# Binding a charged helix and a strand edge on a DUF5615 protein

Charged side chains are content in water, and a binder that covers them must offer something in exchange. That was the problem posed by this DUF5615 domain-containing protein from the Parcubacteria group, whose site combined a helical stretch rich in charged residues with the edge of a β-strand. Every structure and ranking below came from computation, with nothing measured at the bench.

Target sequence: MMKLQFLLDANISPETAIFLRSFGFEVKSLIEAGLGGINDAEVAKIAEREKRVIITFDLDFGEMYYFASKKKFGVMVLRFDDQRVETVNAVLKRFFETGRTVLTRRSRKLIILTETEMRIIE

Starting minibinder, 68 residues: QLREFLDRLMEYLRENGIEYTVDSVDEERNEAYLTVDSSEDDDVELYVRIYYDGDDLFLRVRPRRRSQ

In silico complex, binder last:
């Protein structure tokens, strides 16, 4: 009934795509797709067309969502001090173990995730 | 709102066989605390704080290794 699909921006490791798939998510990685060089507007078009939530380190997607959006796609912006893939996967795992249901009705929201907190912006 | 989200979270946890305890619910402050078993490590529990500030939902998750 609820289907969550992710689009990993080029600044997110393909290892995170592998991790998220092991959690049962449908995931597209721009790096795996050979699309690492496309710009933010092109990424947003893919996310809207394919109904995917973008995962990125890039704050510009938060600004794009906030100022240009009719909430056409969801964005999760990772605000981590440590961007190593091991840390990224550990934080995502922790939040998805308990907070996965947060996302099932919020697929078009802006989400800010830190190492300790998830904020869903309405 | 807090109660509606908490109901959905508890339904998700129950349907997936994840054990949890609702430690407190404060509807006036729009917050709840839960302790949730980690699905990966039987020795780890997750302390979960859920609260609303205006329309924004916040979820804090802190892992803790069980005491003996």
């Amino acid at each position: 009934m609820m289907k969550l699909q992710f689009l990993l921006d080029a600044n997110i490791s393909p290892e995170t795509a592998i991790f998220l798939r092991s959690f049962g998510f449908e995931v597209k990685s721009l790096i795996e797709a050979g699309l690492g060089g496309i710009n933010d507007a092109e990424v947003a078009k893919i996310a809207e067309r394919e109904k995917r939530v973008i995962i990125t380190f890039d704050l510009d997607f938060g600004e794009m969502y906030y100022f240009a959006s009719k909430k056409k796609f969801g964005v999760m912006v990772l605000r981590f001090d440590d961007q190593r893939v091991e840390t990224v996967n550990a934080v995502l795992k922790r939040f998805f173990e308990t907070g996965r249901t947060v996302l099932t009705r919020r697929s078009r929201k802006l989400i800010i995730l830190t190492e300790t907190e998830m904020r869903i912006i309405e | 709102q807090l109660r509606e989200f908490l109901d959905r979270l508890m339904e998700y946890l129950r349907e997936n066989g994840i054990e949890y305890t609702v430690d407190s619910v404060d509807e006036e402050r729009n917050e709840a605390y839960l302790t949730v078993d980690s699905s990966e490590d039987d020795d780890v529990e997750l302390y979960v704080r859920i609260y609303y500030d205006g329309d924004d939902l916040f979820l804090r998750v802190r892992p803790r290794r069980r005491s003996q």

In the starting model, the binder's first helix lay against target residues R100 to R105, a loop met the target's E97, and its fourth strand paired with the target's M118 and I120. Each round applied swaps to the incumbent, the best design so far, and was judged against it.

## Round 1: R8E

R to E at position 8 ranked better and became the incumbent. In the binder's first helix, R8 had pressed its positive charge close to the target's R105. E8 kept the packing and formed salt bridges with R105 and R106. Turning repulsion into attraction probably outweighed the hydrogen bonds lost at binder S39 and Y52.

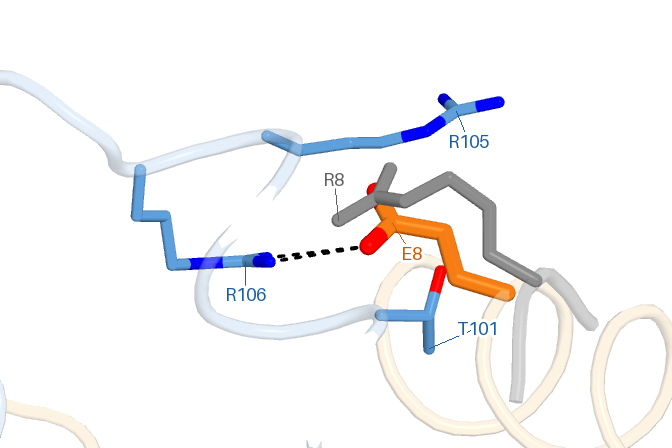
R8E beside target T101, R105 and R106, with the old side chain gray, the new one orange and target residues blue. Each close-up shows one of several predicted models, with close polar atoms joined by dashes; the description keeps to bonds found in a majority of the models.

## Round 2: S39A

S to A at position 39 left the ranking about level, so the incumbent stayed. Either residue in this loop only grazed the target's E97, suggesting that the hydroxyl contributed little.

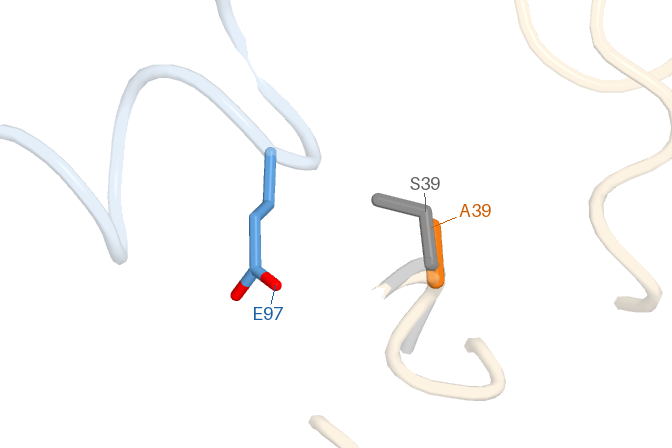
S39A beside target E97.

## Round 3: E8K, Y52D

E to K at position 8 with Y to D at position 52 ranked far worse. The complex could not be modelled with confidence. Lysine put a positive charge where E8 had paired with the target's R105 and R106, whereas Y52, in the third strand, had hardly reached R106. K8 was the likelier cause, though it was not isolated.

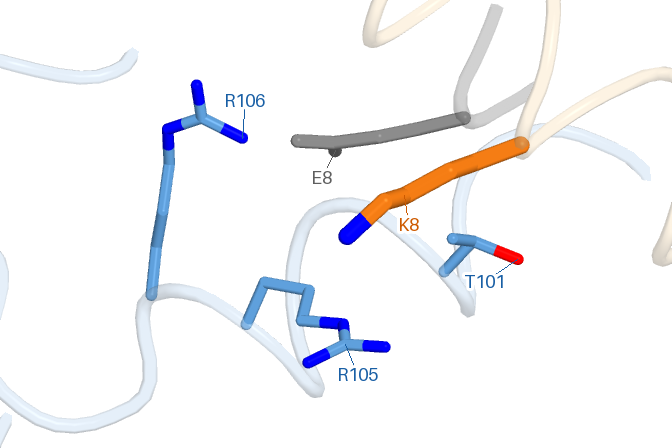
E8K near target T101, R105 and R106.

## Round 4: E8I, E40L, L57R

E to I at position 8, E to L at position 40 and L to R at position 57 ranked far worse, with no dependable binding arrangement. Isoleucine could not form E8's salt bridges, and arginine brought charge to a strand position that had packed against the target's I120. Either could have hurt, as could changing E40 beside the target's K93 and E97.

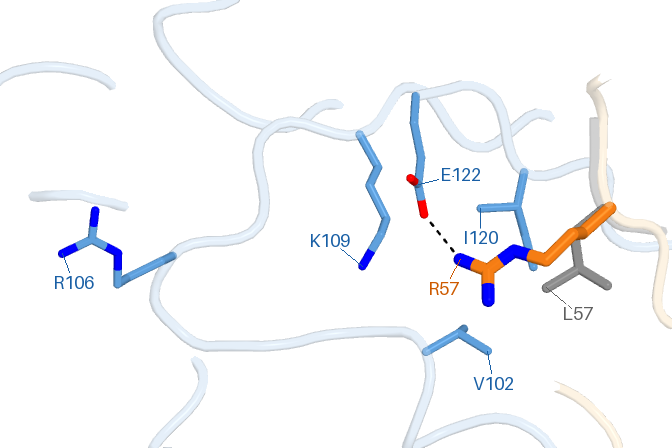
L57R among target V102, R106, K109, I120 and E122.

## Round 5: Y12I, V48A

The ranking was worse with Y to I at position 12 and V to A at position 48. In the first helix, Y12 had covered the target's R100 and T101, but I12 reached only T101. In the third strand, A48 lost valine's contact with the target's T98. Both smaller side chains plausibly left gaps.

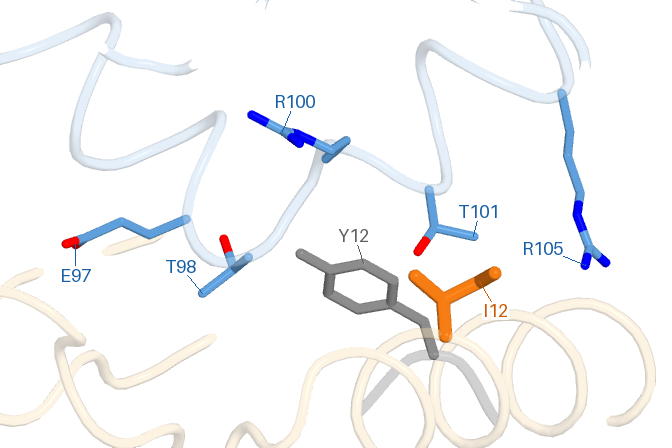
Y12I near target E97, T98, R100, T101 and R105.

## Round 6: S39G, E40S, Y52N

S to G at position 39, E to S at position 40 and Y to N at position 52 ranked about even and were not kept. S40 hydrogen-bonded to the target's K93 and E97 without glutamate's repulsion from E97. G39 and N52 replaced residues with only marginal contacts. Gains and losses elsewhere may have cancelled.

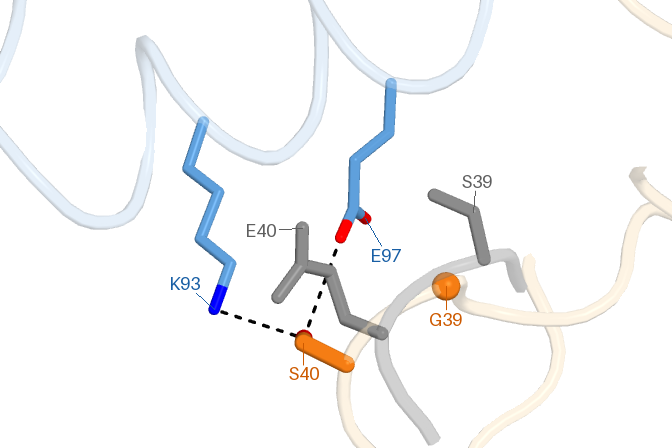
E40S and S39G beside target K93 and E97.

## Round 7: V48K, D55L, V61M

V to K at position 48, D to L at position 55 and V to M at position 61 ranked far worse. No reliable complex emerged. The valines had rested on the target's helix, V48 on T98 and V61 on R94 and F95, where longer side chains may not have fitted. Loop residue D55 had touched the target's E122. No single swap could be blamed.

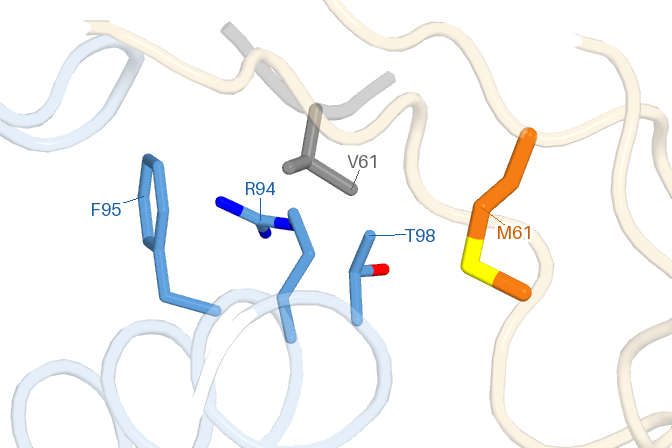
V61M, with the variant laid onto the earlier design's pose, near target R94, F95 and T98.

## Round 8: E8K, L59A

Combining E to K at position 8 with L to A at position 59 ranked far worse. The binder's placement was again uncertain. Lysine removed the partner for the target's arginines, while alanine cut back a fourth-strand leucine that had packed on the target's F95 and M118.

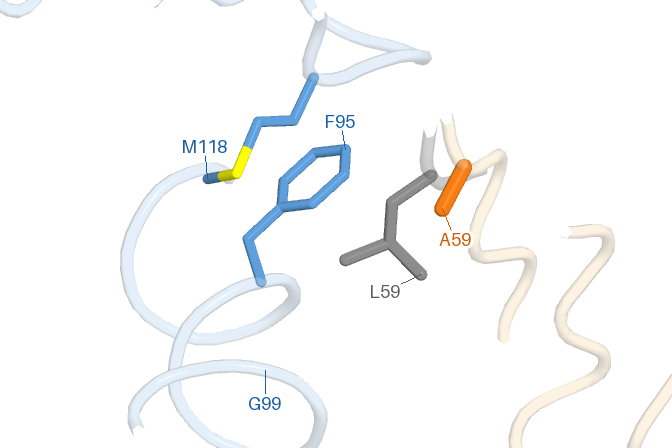
L59A, with the variant laid onto the earlier design's pose, near target F95, G99 and M118.

## Round 9: D56Y

D to Y at position 56 ranked worse. From the fourth strand, D56 had formed a salt bridge with the target's R119 and a hydrogen bond to the backbone of E122. Tyrosine kept only the packing on I121, and its bulky ring apparently made a poor substitute for those polar contacts.

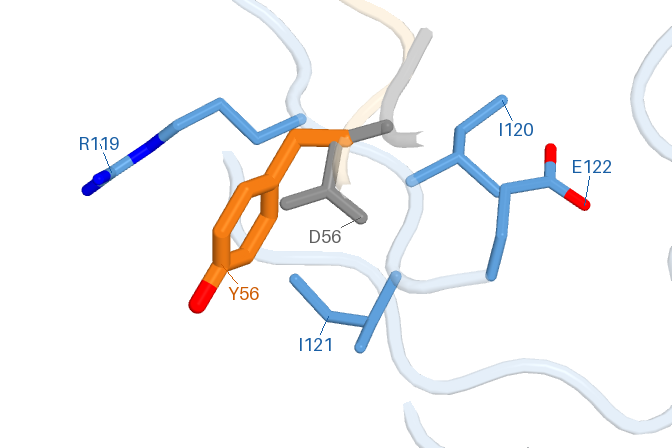
D56Y beside target R119, I120, I121 and E122.

## Round 10: Y12R, L59A

Y to R at position 12 with L to A at position 59 also ranked worse. R12 lost the target's R100 and brought like charge near R105. A59 kept its backbone hydrogen bond with the target's M118 but lost its packing. Since L59A allowed a modelled complex here, suspicion for round 8 fell more heavily on K8.

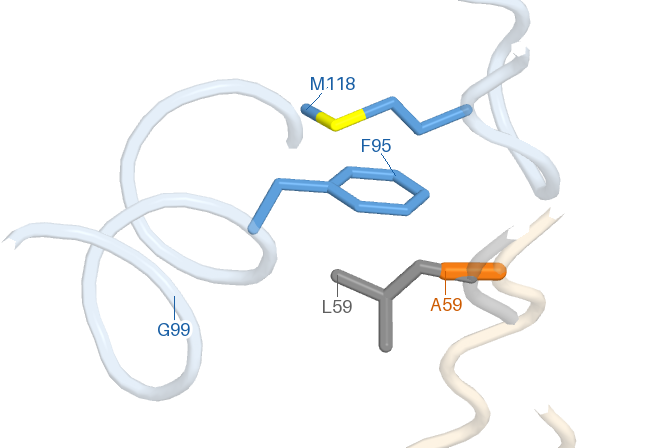
L59A near target F95, G99 and M118.

## Round 11: L46Y, D56A, R60N

L to Y at position 46, D to A at position 56 and R to N at position 60 roughly tied with the incumbent, which stayed. A56 and N60 gave up salt bridges to the target's R119 and E117, though N60 reached the backbone of T116. In the third strand, Y46 spread over the target's R94 and T98 and hydrogen-bonded to E97, perhaps making up the difference.

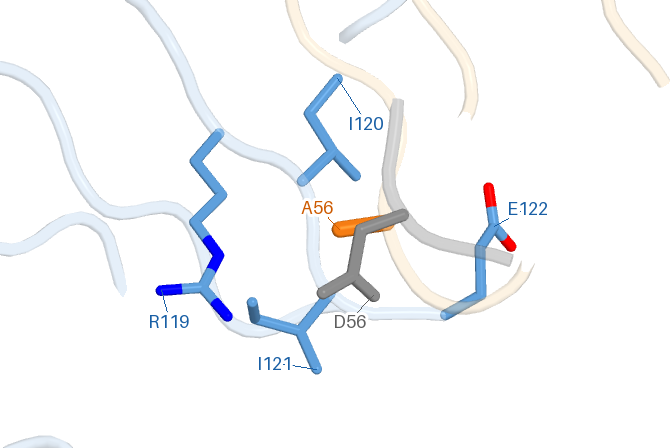
D56A beside target R119, I120, I121 and E122.

## Round 12: L13Y, S39A, R62I

L to Y at position 13, S to A at position 39 and R to I at position 62 ranked far better, and all were carried forward. Neither L13 nor R62 had held a steady contact. Now Y13 reached from the first helix to pack on the target's T98 and hydrogen-bond to its backbone, while I62, in the fourth strand, packed on the target's T116. A39 made a backbone hydrogen bond to E97, but that swap alone had been neutral, so the gain probably involved Y13, I62 or both.

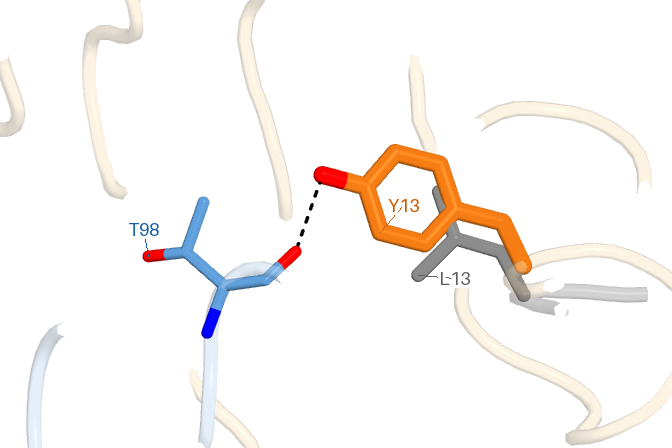
L13Y beside target T98.

## Round 13: E8L, E40L, R60N

E to L at position 8, E to L at position 40 and R to N at position 60 ranked worse. Each removed a salt bridge, to the target's R106, K93 and E117 respectively. The leucines still packed and N60 bonded to the backbone of the target's T116, but this seemingly did not repay the combined loss.

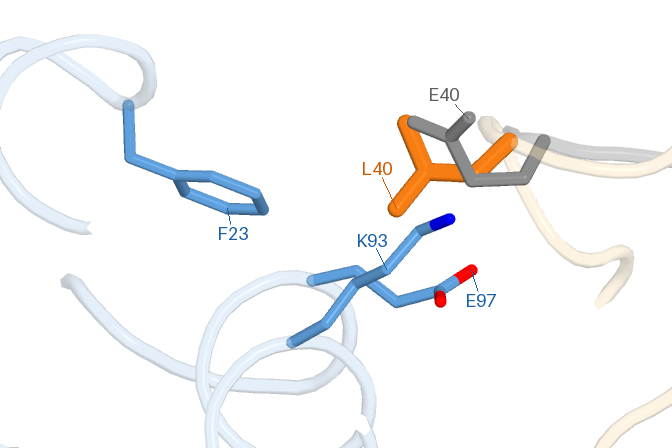
E40L near target F23, K93 and E97.

## Round 14: E40Y, L46F

A better ranking followed E to Y at position 40 with L to F at position 46, giving a new incumbent. Y40 gave up the salt bridge to the target's K93 but packed on F23, K93 and E97. F46 extended leucine's contact with E97 to R94 and T98. Flat rings can lie along the carbon stems of charged side chains, which may explain the pair's gain.

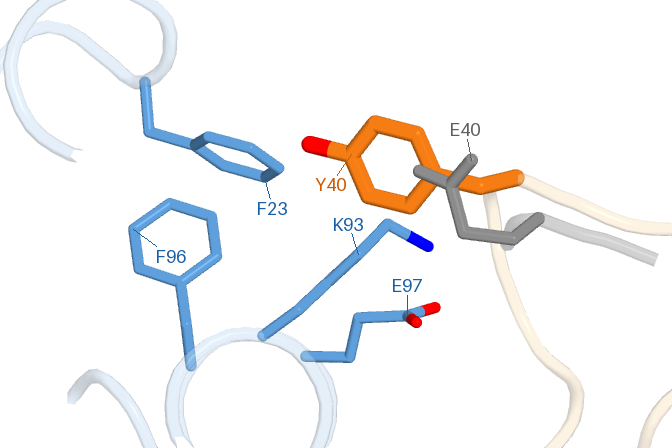
E40Y among target F23, K93, F96 and E97.

## Round 15: E8D, R60S, P63Y

E to D at position 8, R to S at position 60 and P to Y at position 63 ranked worse. The shorter D8 paired with the target's R105 but no longer reached R106 or T101. S60 reduced the salt bridge with the target's E117 to a hydrogen bond, and Y63 packed on R94 as proline had. Lost reach was a plausible cause.

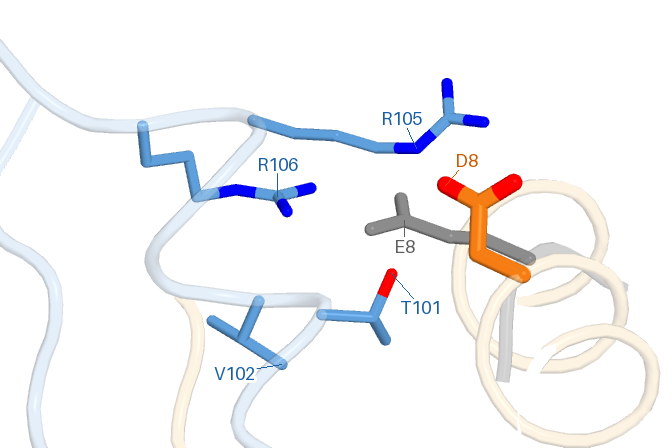
E8D near target T101, V102, R105 and R106.

## Round 16: L2V, F5V

L to V at position 2 with F to V at position 5 ranked better, and both were kept. Position 2 made no lasting contact either way, and V5 largely gave up phenylalanine's packing on the target's V102 and R106. Meanwhile binder L9 gained contact with V102, E11 with R105, and Y51 with E117. The helix may have settled differently, but the contacts did not clearly explain the gain.

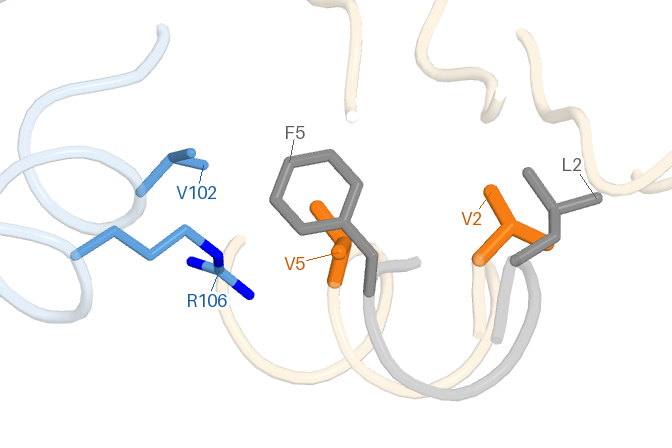
F5V and L2V with target V102 and R106.

## What the target wanted

The round 16 design was the best overall, ranking far better than the start with a confidently predicted interface. It carried L2V, F5V, R8E, L13Y, S39A, E40Y, L46F and R62I.

Final sequence: QVREVLDELMEYYRENGIEYTVDSVDEERNEAYLTVDSAYDDDVEFYVRIYYDGDDLFLRVIPRRRSQ

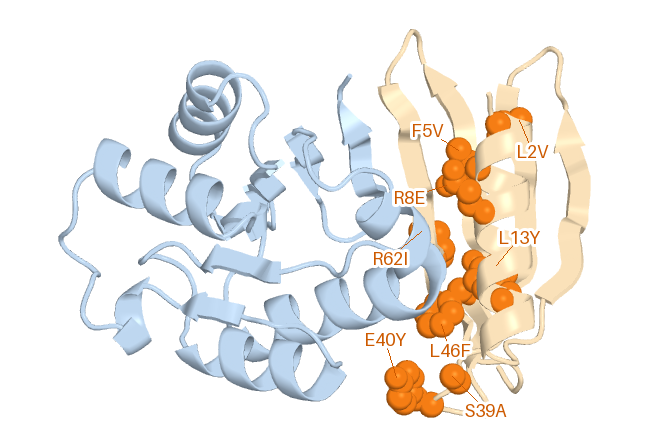
The final complex, target pale blue and binder pale orange, with side chains that differ from the start as orange spheres.

The predictions favored acidic residues facing the target's R105 and R106, most clearly glutamate at binder position 8, joined in the final model by E11. Along the target's helical stretch they favored aromatic rings at 12, 13, 40 and 46, with compact valines at 5, 48 and 61. At the strand edge, the favored design paired its backbone through L57, L59 and V61, packed I62 on the target's T116, and set D56 against R119. Positions 39 and 52 appeared more tolerant.

The predictions disfavored a positive charge at 8 and tyrosine at 56. On evidence from combined swaps only, they also argued against arginine at 12 or 57, lysine at 48, trimming 48 or 59 to alanine, and giving up several salt bridges at once.